# Mutational analysis of a minibinder against a fatty acid metabolism regulator

The target was the fatty acid metabolism regulator protein from Bacillales.

Target sequence: MNRTTIVERELIKAILQGDYPAGSQMETERELAVNYQIGRPAIREVLQRLSHGGWLTLKKGHRAVVNDYWYGGNSTTIVDIIEYFDQVPDAFVLYFLEMRIALTPQYVKKAVKLNHPKVVGVLSEIDELPDLPEAFAFYDWKVQKELARLSENPIFSLVLNSFEPAFVKIAMKYFESSFRREASLSYYKKLLDAALKGDEQQAEKLALAMMEKSHALWENQLSPHEKIGVKFKFDDIQ

Starting binder sequence: MSEAELIEDLIKLMRLFLELYDEIDDEEEKKEFEEVIAKVRNALAKDDVDTEELEEVLEEAKEEYKKILERRERRRKQ

Predicted structure:
Amino acid sequence: MNRTTIVERELIKAILQGDYPAGSQMETERELAVNYQIGRPAIREVLQRLSHGGWLTLKKGHRAVVNDYWYGGNSTTIVDIIEYFDQVPDAFVLYFLEMRIALTPQYVKKAVKLNHPKVVGVLSEIDELPDLPEAFAFYDWKVQKELARLSENPIFSLVLNSFEPAFVKIAMKYFESSFRREASLSYYKKLLDAALKGDEQQAEKLALAMMEKSHALWENQLSPHEKIGVKFKFDDIQ
Amino acid sequence: MSEAELIEDLIKLMRLFLELYDEIDDEEEKKEFEEVIAKVRNALAKDDVDTEELEEVLEEAKEEYKKILERRERRRKQ
């Protein structure tokens, strides 16, 4: 891991731990360069990367201002947490699944309505899918990406693509359970049947039910305190 | 046949294949069936497949379906 990546990771950790509250200012580039023992151009690069990732707001002639990353960030912000700390925050997973409850039934419905033969082509691979967590995770991503494309609304595709690293990481953890793999296999077979019939209304219903089930399965594994006031657990993972 | 008609026939065959696949016990027959299913799947999934390719896949799929039905009919009589 190079020096700029180490500094970037340490600054993100500090923000997440509350050392830099939302709306506060960071040290100057000169002060950060001294503190982290790297050159000012390297600090400038780190600050630019953090700004691009939704962590900071940069304004010429001013110190970097720390964003409220939960509401002022973007999908890259959460992807950074997952990639740097190998952690999938429980709150993010629940909110991500709520978004899928809203979006997935719609792009599945449109894909079947507009392109049911191609949906059949995409889904017919399920009989050849190995019963392995990673096989299910990559297949699920492939299915969602293709169904969004076949909905012919490119905004669905753009939204999903922005979450790709988060999606795959969550899916790999989700599919560690054989029960969850069996539930998804049953769902895909029912969705295939709906696509074979061109029944977009049934496809929408099936997708909604599956997304609600996925949310419930994840939520039910959490203790009450993990659902309320969820914090990142960086002190335990270091 | 038009592209739409070829695709609809392929959809009908795919449904028949998937229904029959669940009843197959013989591993060699299963693998042969999977190969034909894969060809139909790939043809249905392509964005830019021409009607000649669809016709070729459809004819191969029909021939394989007929072969499977004939083998199953002979087994039931034995």

All structures and binding outcomes described here were computed, not measured.

## L44Q

The first step placed glutamine at L44, in binder helix 2. The starting design had no reliable docking position, so the leucine's partners were unknown. The predicted consequence for complex formation was a loss. The variant also docked uncertainly, leaving no contacts to explain the result, and was discarded.

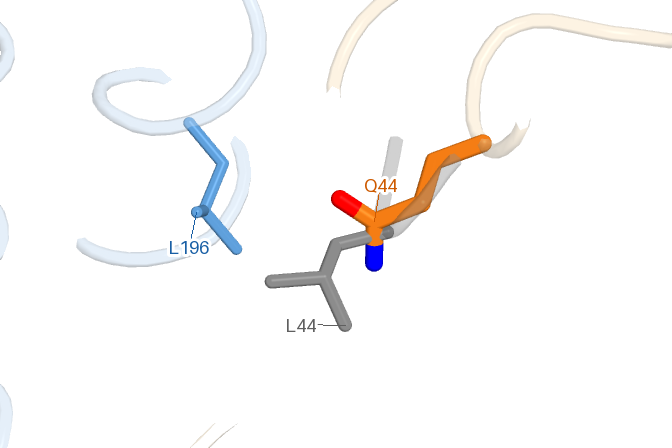
L44Q near target L196, with the old binder laid onto the new pose (old side chain gray, new orange, target residues blue). Dashes in these pictures mark polar contacts in a single prediction; some don't hold up in repeat predictions, and the text doesn't count them.

## A45L

The neighbouring A45, likewise without assignable contacts, became leucine. Predicted binding improved, and this became the working design. L45 lay against target K118 and G121, suggesting that its longer nonpolar side chain filled space left open by the glycine.

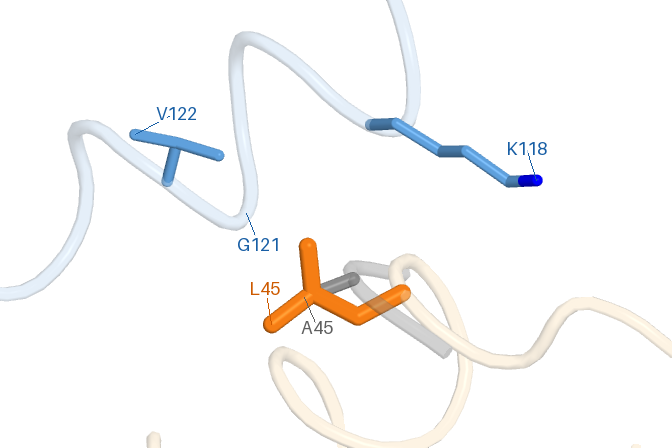
A45L with target K118, G121 and V122.

## E34R

E34, in helix 2, rested against the like-charged target E128. With arginine there, binding was expected to strengthen, and the mutation was kept. R34 found no stable partner, while binder R41 lost its hydrogen bond to target S124 and salt bridge to target E125. Relief of charge repulsion therefore seemed the likeliest benefit.

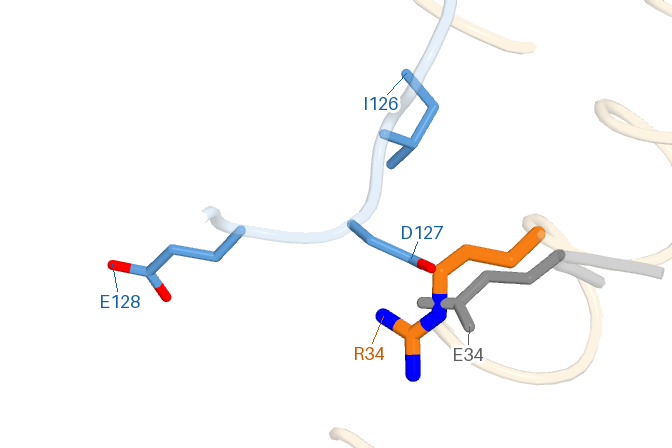
E34R with target I126, D127 and E128.

## K46Y

The binder's loop residue K46, which only grazed target K118, became tyrosine. Modelled engagement was comparable to that of the working design, so lysine stayed. Y46 made no lasting contact, and the lysine side chain had probably contributed little.

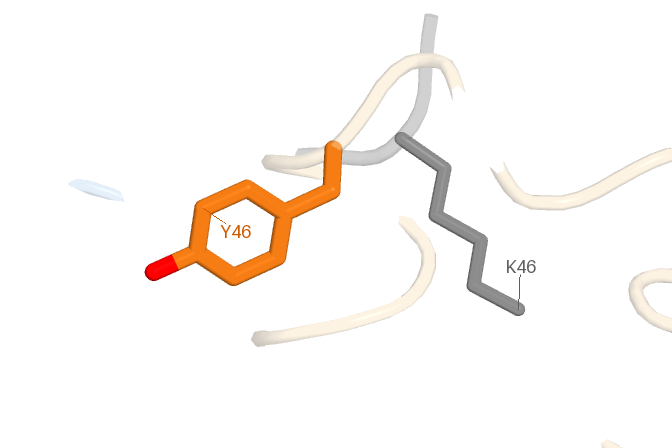
K46Y, with no target residue close enough to draw.

## E8A/R15N/R34Y/L45F

Of these binder residues, E8 and R34 had no stable partners. R15, in helix 1, lay on target L196 near the like-charged K197, and L45 covered target K118 and G121. The computed result was a large loss, and the set was rejected. The variant no longer docked convincingly. Shortening R15 or crowding position 45 could have been responsible, but neither was isolated.

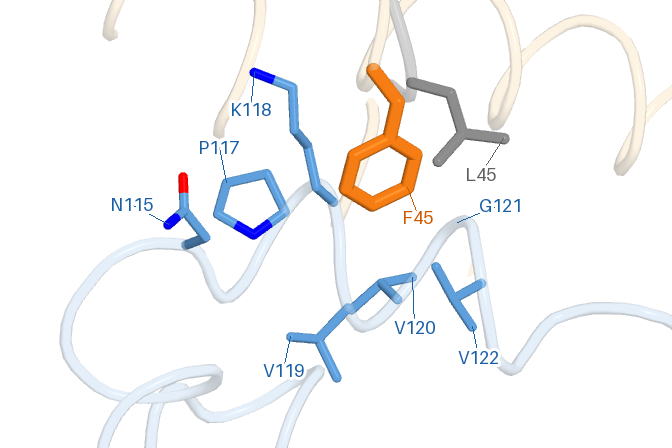
L45F near target P117, K118, G121 and V122, with the variant laid onto the earlier design's pose.

## I11V/K12E/L13A/K77G

I11, in helix 1, touched target P117, V120 and L196, whereas binder K12, L13 and K77 had no persistent contacts. The combination improved predicted binding and was carried forward. V11 met target H116, P117 and L196, and the other new residues stayed unengaged. Binder M14 gained target V120, and binder L45 gained target V122. The smaller valine may have let the helices settle closer, although credit could not be assigned to one mutation.

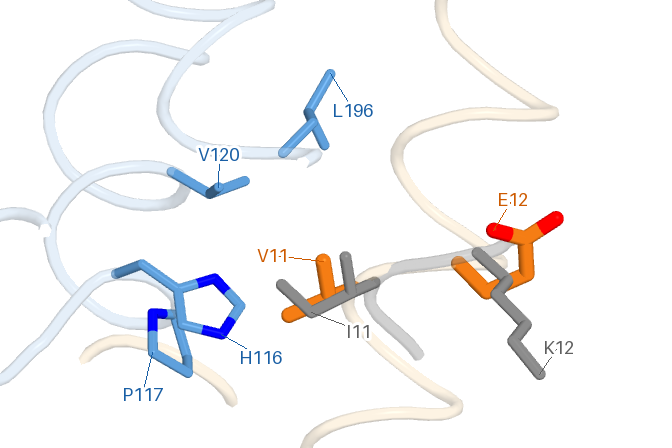
I11V and K12E with target H116, P117, V120 and L196.

## E73M

E73, in helix 3, had no regular contact with the target. Methionine was expected to make binding neither stronger nor weaker and was not retained. M73 was equally uninvolved, and binder L45 lost target V122 at no evident cost.

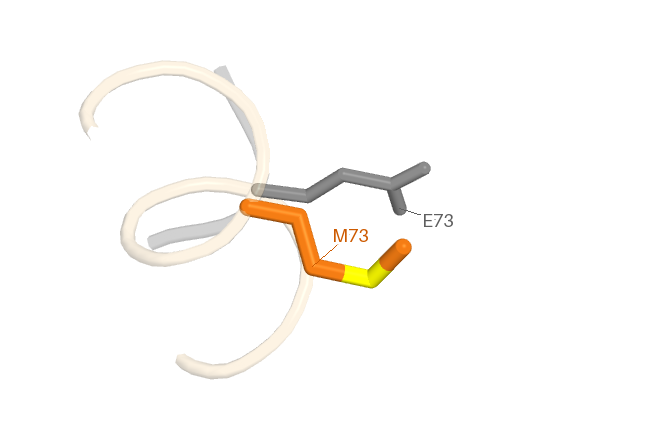
E73M, with no target residue within drawing range.

## Y21L

Y21, in helix 1, leaned on target D127. With leucine, modelled engagement remained about level, and tyrosine stayed. L21 kept the contact, suggesting that the ring was dispensable. Binder R34 gained a salt bridge to target D127 and packing on target E128, without net benefit.

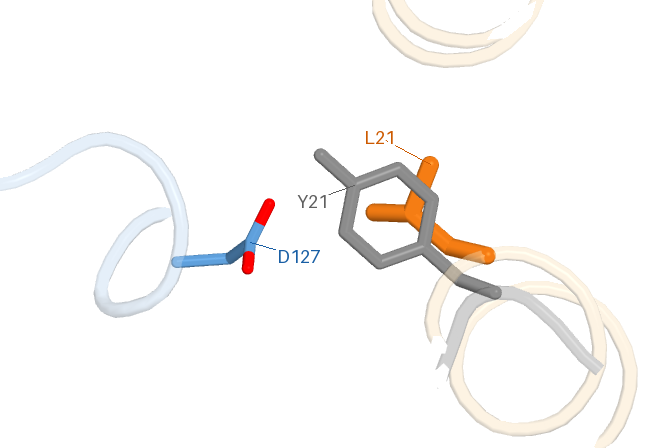
Y21L beside target D127.

## R15V

This step put valine in place of binder R15, which rested on target L196. Predicted complex formation suffered a large loss, and arginine was retained. V15 still touched target L196 and binder R34 gained target E128, so the contacts did not explain the drop. Arginine's long aliphatic stem may have covered the leucine better, or its greater helix propensity may have mattered.

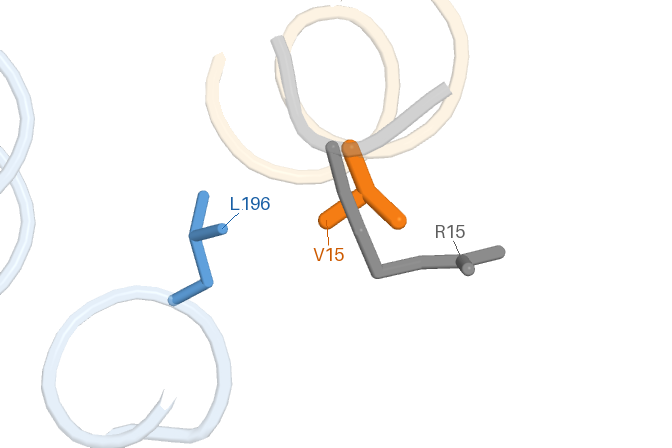
R15V beside target L196.

## Y21W/R41H/L45R/K46E

Binder Y21 touched target D127, L45 covered target K118, G121 and V122, and K46 brushed target K118. R41, in helix 2, packed against target G121 and E125, hydrogen-bonded to S124 and formed a salt bridge with E128. Predicted binding was far poorer, and the set was dropped.

W21 shifted to target I126, and E46 still grazed target K118. H41 hydrogen-bonded to target G121, S124 and E125 but lacked the salt bridge, while R45 retained only target G121. Lost charge pairing and nonpolar packing were plausible, inseparable causes.

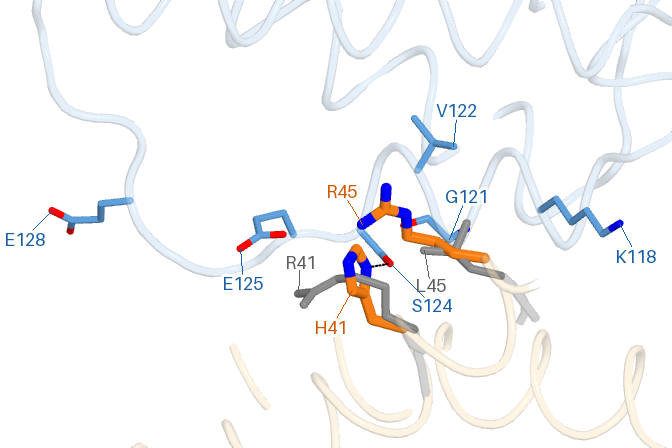
R41H and L45R with target K118, G121, V122, S124, E125 and E128.

## E8S/L44Y/D47Y

Binder E8 hydrogen-bonded to target H116, L44 sat on target P117 and V120, and the loop residue D47 formed a salt bridge with target K118. Binding was expected to be much weaker, so the working design stood.

S8 lost its partner, Y44 exchanged target V120 for K118, and Y47 merely skimmed target R149. Binder V11 and M14 both left target L196, suggesting that helix 1 had been displaced, perhaps by the bulk of Y44.

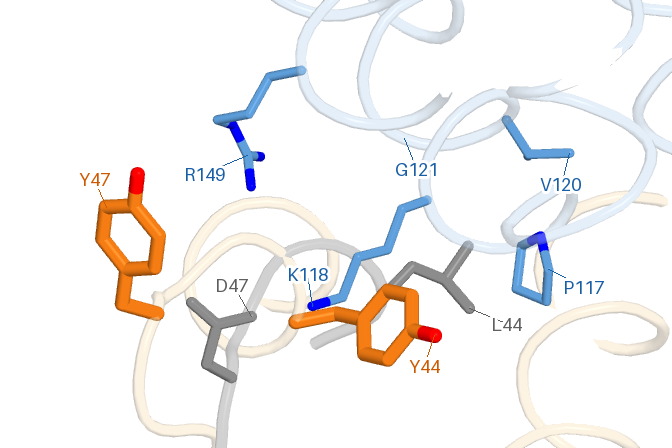
L44Y and D47Y with target P117, K118, V120, G121 and R149.

## E8L/L18M/L44Y/L45Q

Binder E8 bonded to target H116, and L18, in helix 1, lay on target L192. Binder L44 and L45 together covered target P117, K118 and V120 through V122. Modelled engagement fell sharply, and nothing was kept. No credible docking position remained, possibly because both contacting helices had been disturbed at once.

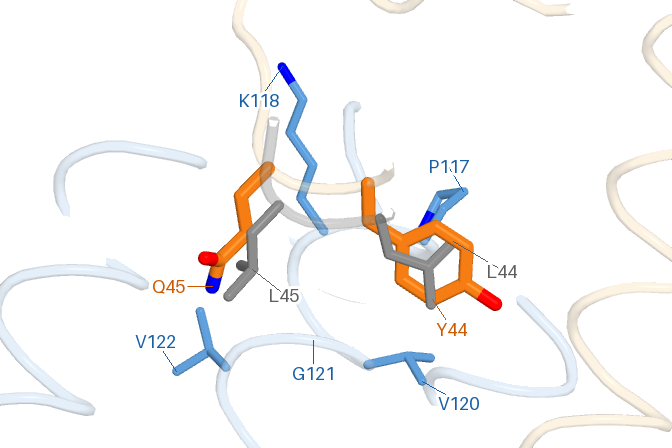
L44Y and L45Q with target P117, K118, V120, G121 and V122.

## K30R/F33V/D47E

K30 and F33, in helix 2, had no stable target partners, while binder D47 paired with target K118. The predicted consequence was a gain, and the variant became the working design. R30 and V33 remained unengaged, but E47 formed a salt bridge with target R149. Glutamate's extra reach offered a plausible explanation, though indirect effects of the other mutations could not be excluded.

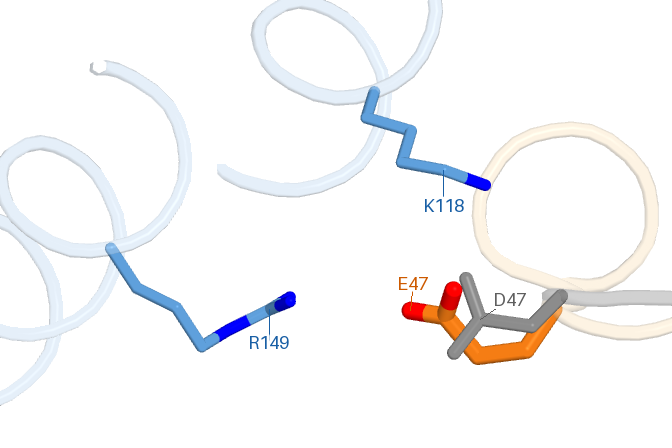
D47E with target K118 and R149.

## E8D/V11S/R34A/L44F

Binder E8 bonded to target H116, V11 touched target H116, P117 and L196, R34 lay on target E128, and L44 covered target P117 and V120. Predicted binding was much poorer, and the set was rejected.

D8 and A34 had no lasting partners, and S11 only brushed target L196, although F44 preserved the leucine's contacts. Binder L45 left target K118, and binder E47 switched from target R149 to K118. The shorter side chains probably left too much of the site uncovered.

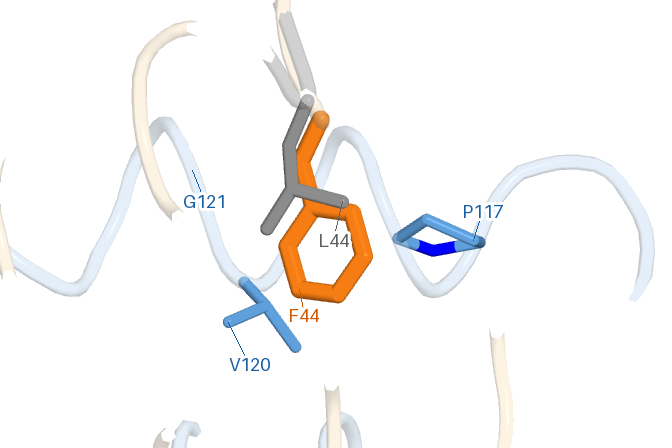
L44F with target P117, V120 and G121.

## E8D/L18D/L44A/E47D

This step altered binder residues engaging target H116 (through E8), L192 (through L18), P117 and V120 (through L44), and R149 (through E47). Binding was expected to weaken greatly, and the variant was discarded. Its placement became uncertain, plausibly because a charge replaced one packing leucine while the other was truncated.

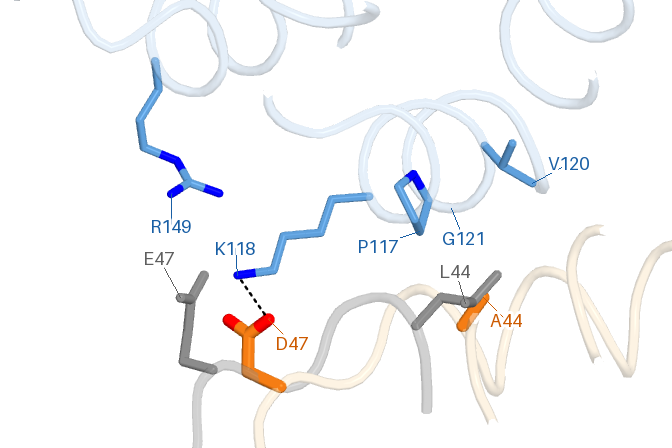
L44A and E47D with target P117, K118, V120, G121 and R149.

## K62R

K62, in helix 3, had no persistent target contact. Arginine left modelled engagement essentially unchanged and was not adopted. R62 also found no partner, consistent with a conservative exchange outside the interface.

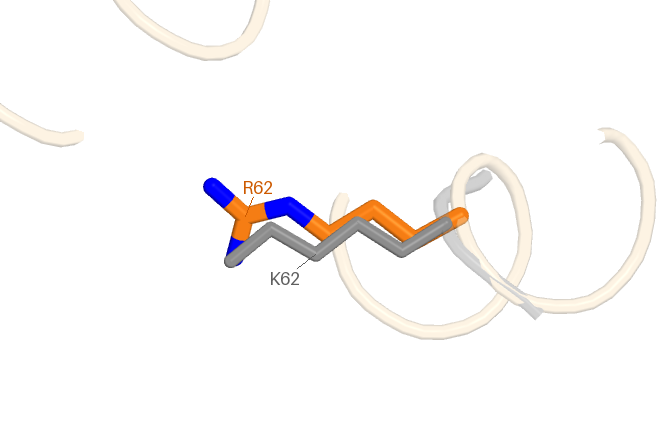
K62R, with no target residue near enough to show.

## E8G/R15T/Y21N/L45Y

Binder E8 bonded to target H116, R15 rested on target L196, Y21 grazed target D127, and L45 covered target K118 and G121. The computed consequence was a large loss, and the working design stood.

N21 hydrogen-bonded to target D127, Y45 met target V122 and hydrogen-bonded to target E146 and R149, and binder E47 gained a salt bridge to target K118. However, G8 and binder V11 lost target H116, and T15 scarcely reached target L196. The new polar contacts apparently could not offset the weakened grip of helix 1.

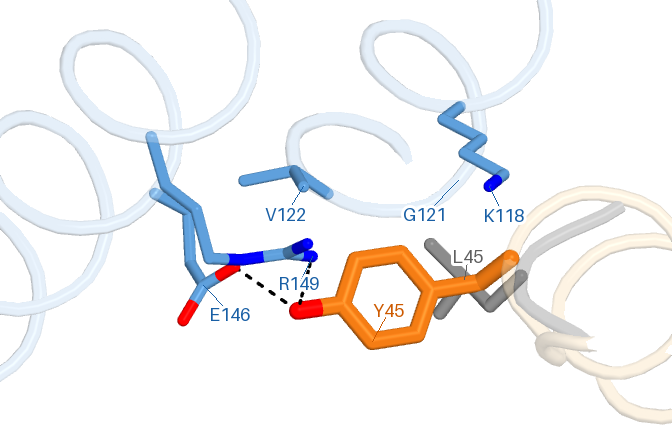
L45Y with target K118, G121, V122, E146 and R149.

## The resulting design

The best design carried A45L, E34R, I11V/K12E/L13A/K77G and K30R/F33V/D47E. It was predicted to bind far better than the starting design, with a confidently modelled interface.

Final binder sequence: MSEAELIEDLVEAMRLFLELYDEIDDEEERKEVREVIAKVRNALLKEDVDTEELEEVLEEAKEEYKKILERRERRRGQ

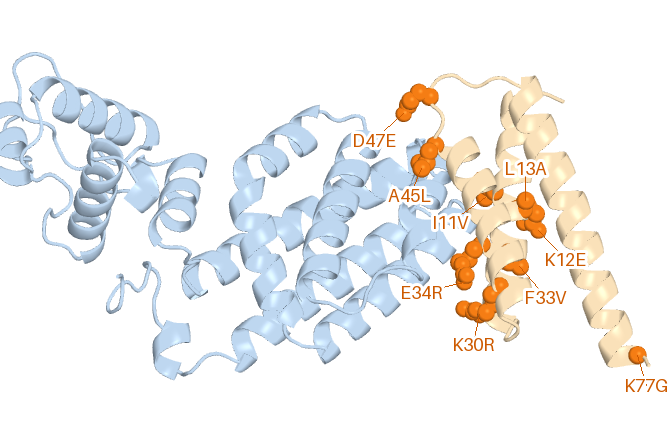
The final complex, with the target pale blue, the binder pale orange and side chains differing from the start as orange spheres.

## What the predictions favored

The predictions favored nonpolar packing from two binder helices. Helix 1 supplied I7, V11, M14 and L18 against target P117, V120, L192 and L196, along with the long R15 side chain on target L196. Helix 2 supplied leucines at 44 and 45 over target P117, K118, V120 and G121, with R41 also on target G121.

At the edges, the favored design used E8 to hydrogen-bond with target H116, the K46 backbone to bond with target K118, and E47 to pair with target R149. Arginine was preferred to glutamate at binder position 34, beside the acidic target E128.

The clearest changes to avoid were valine at binder position 15 and glutamine at 44, each unfavorable on its own. Replacing E8, making 11 or 18 polar, and placing aromatic or polar residues at 45 also accompanied large predicted losses, but only in combinations. The single substitutions at binder positions 21, 46, 62 and 73 made little predicted difference.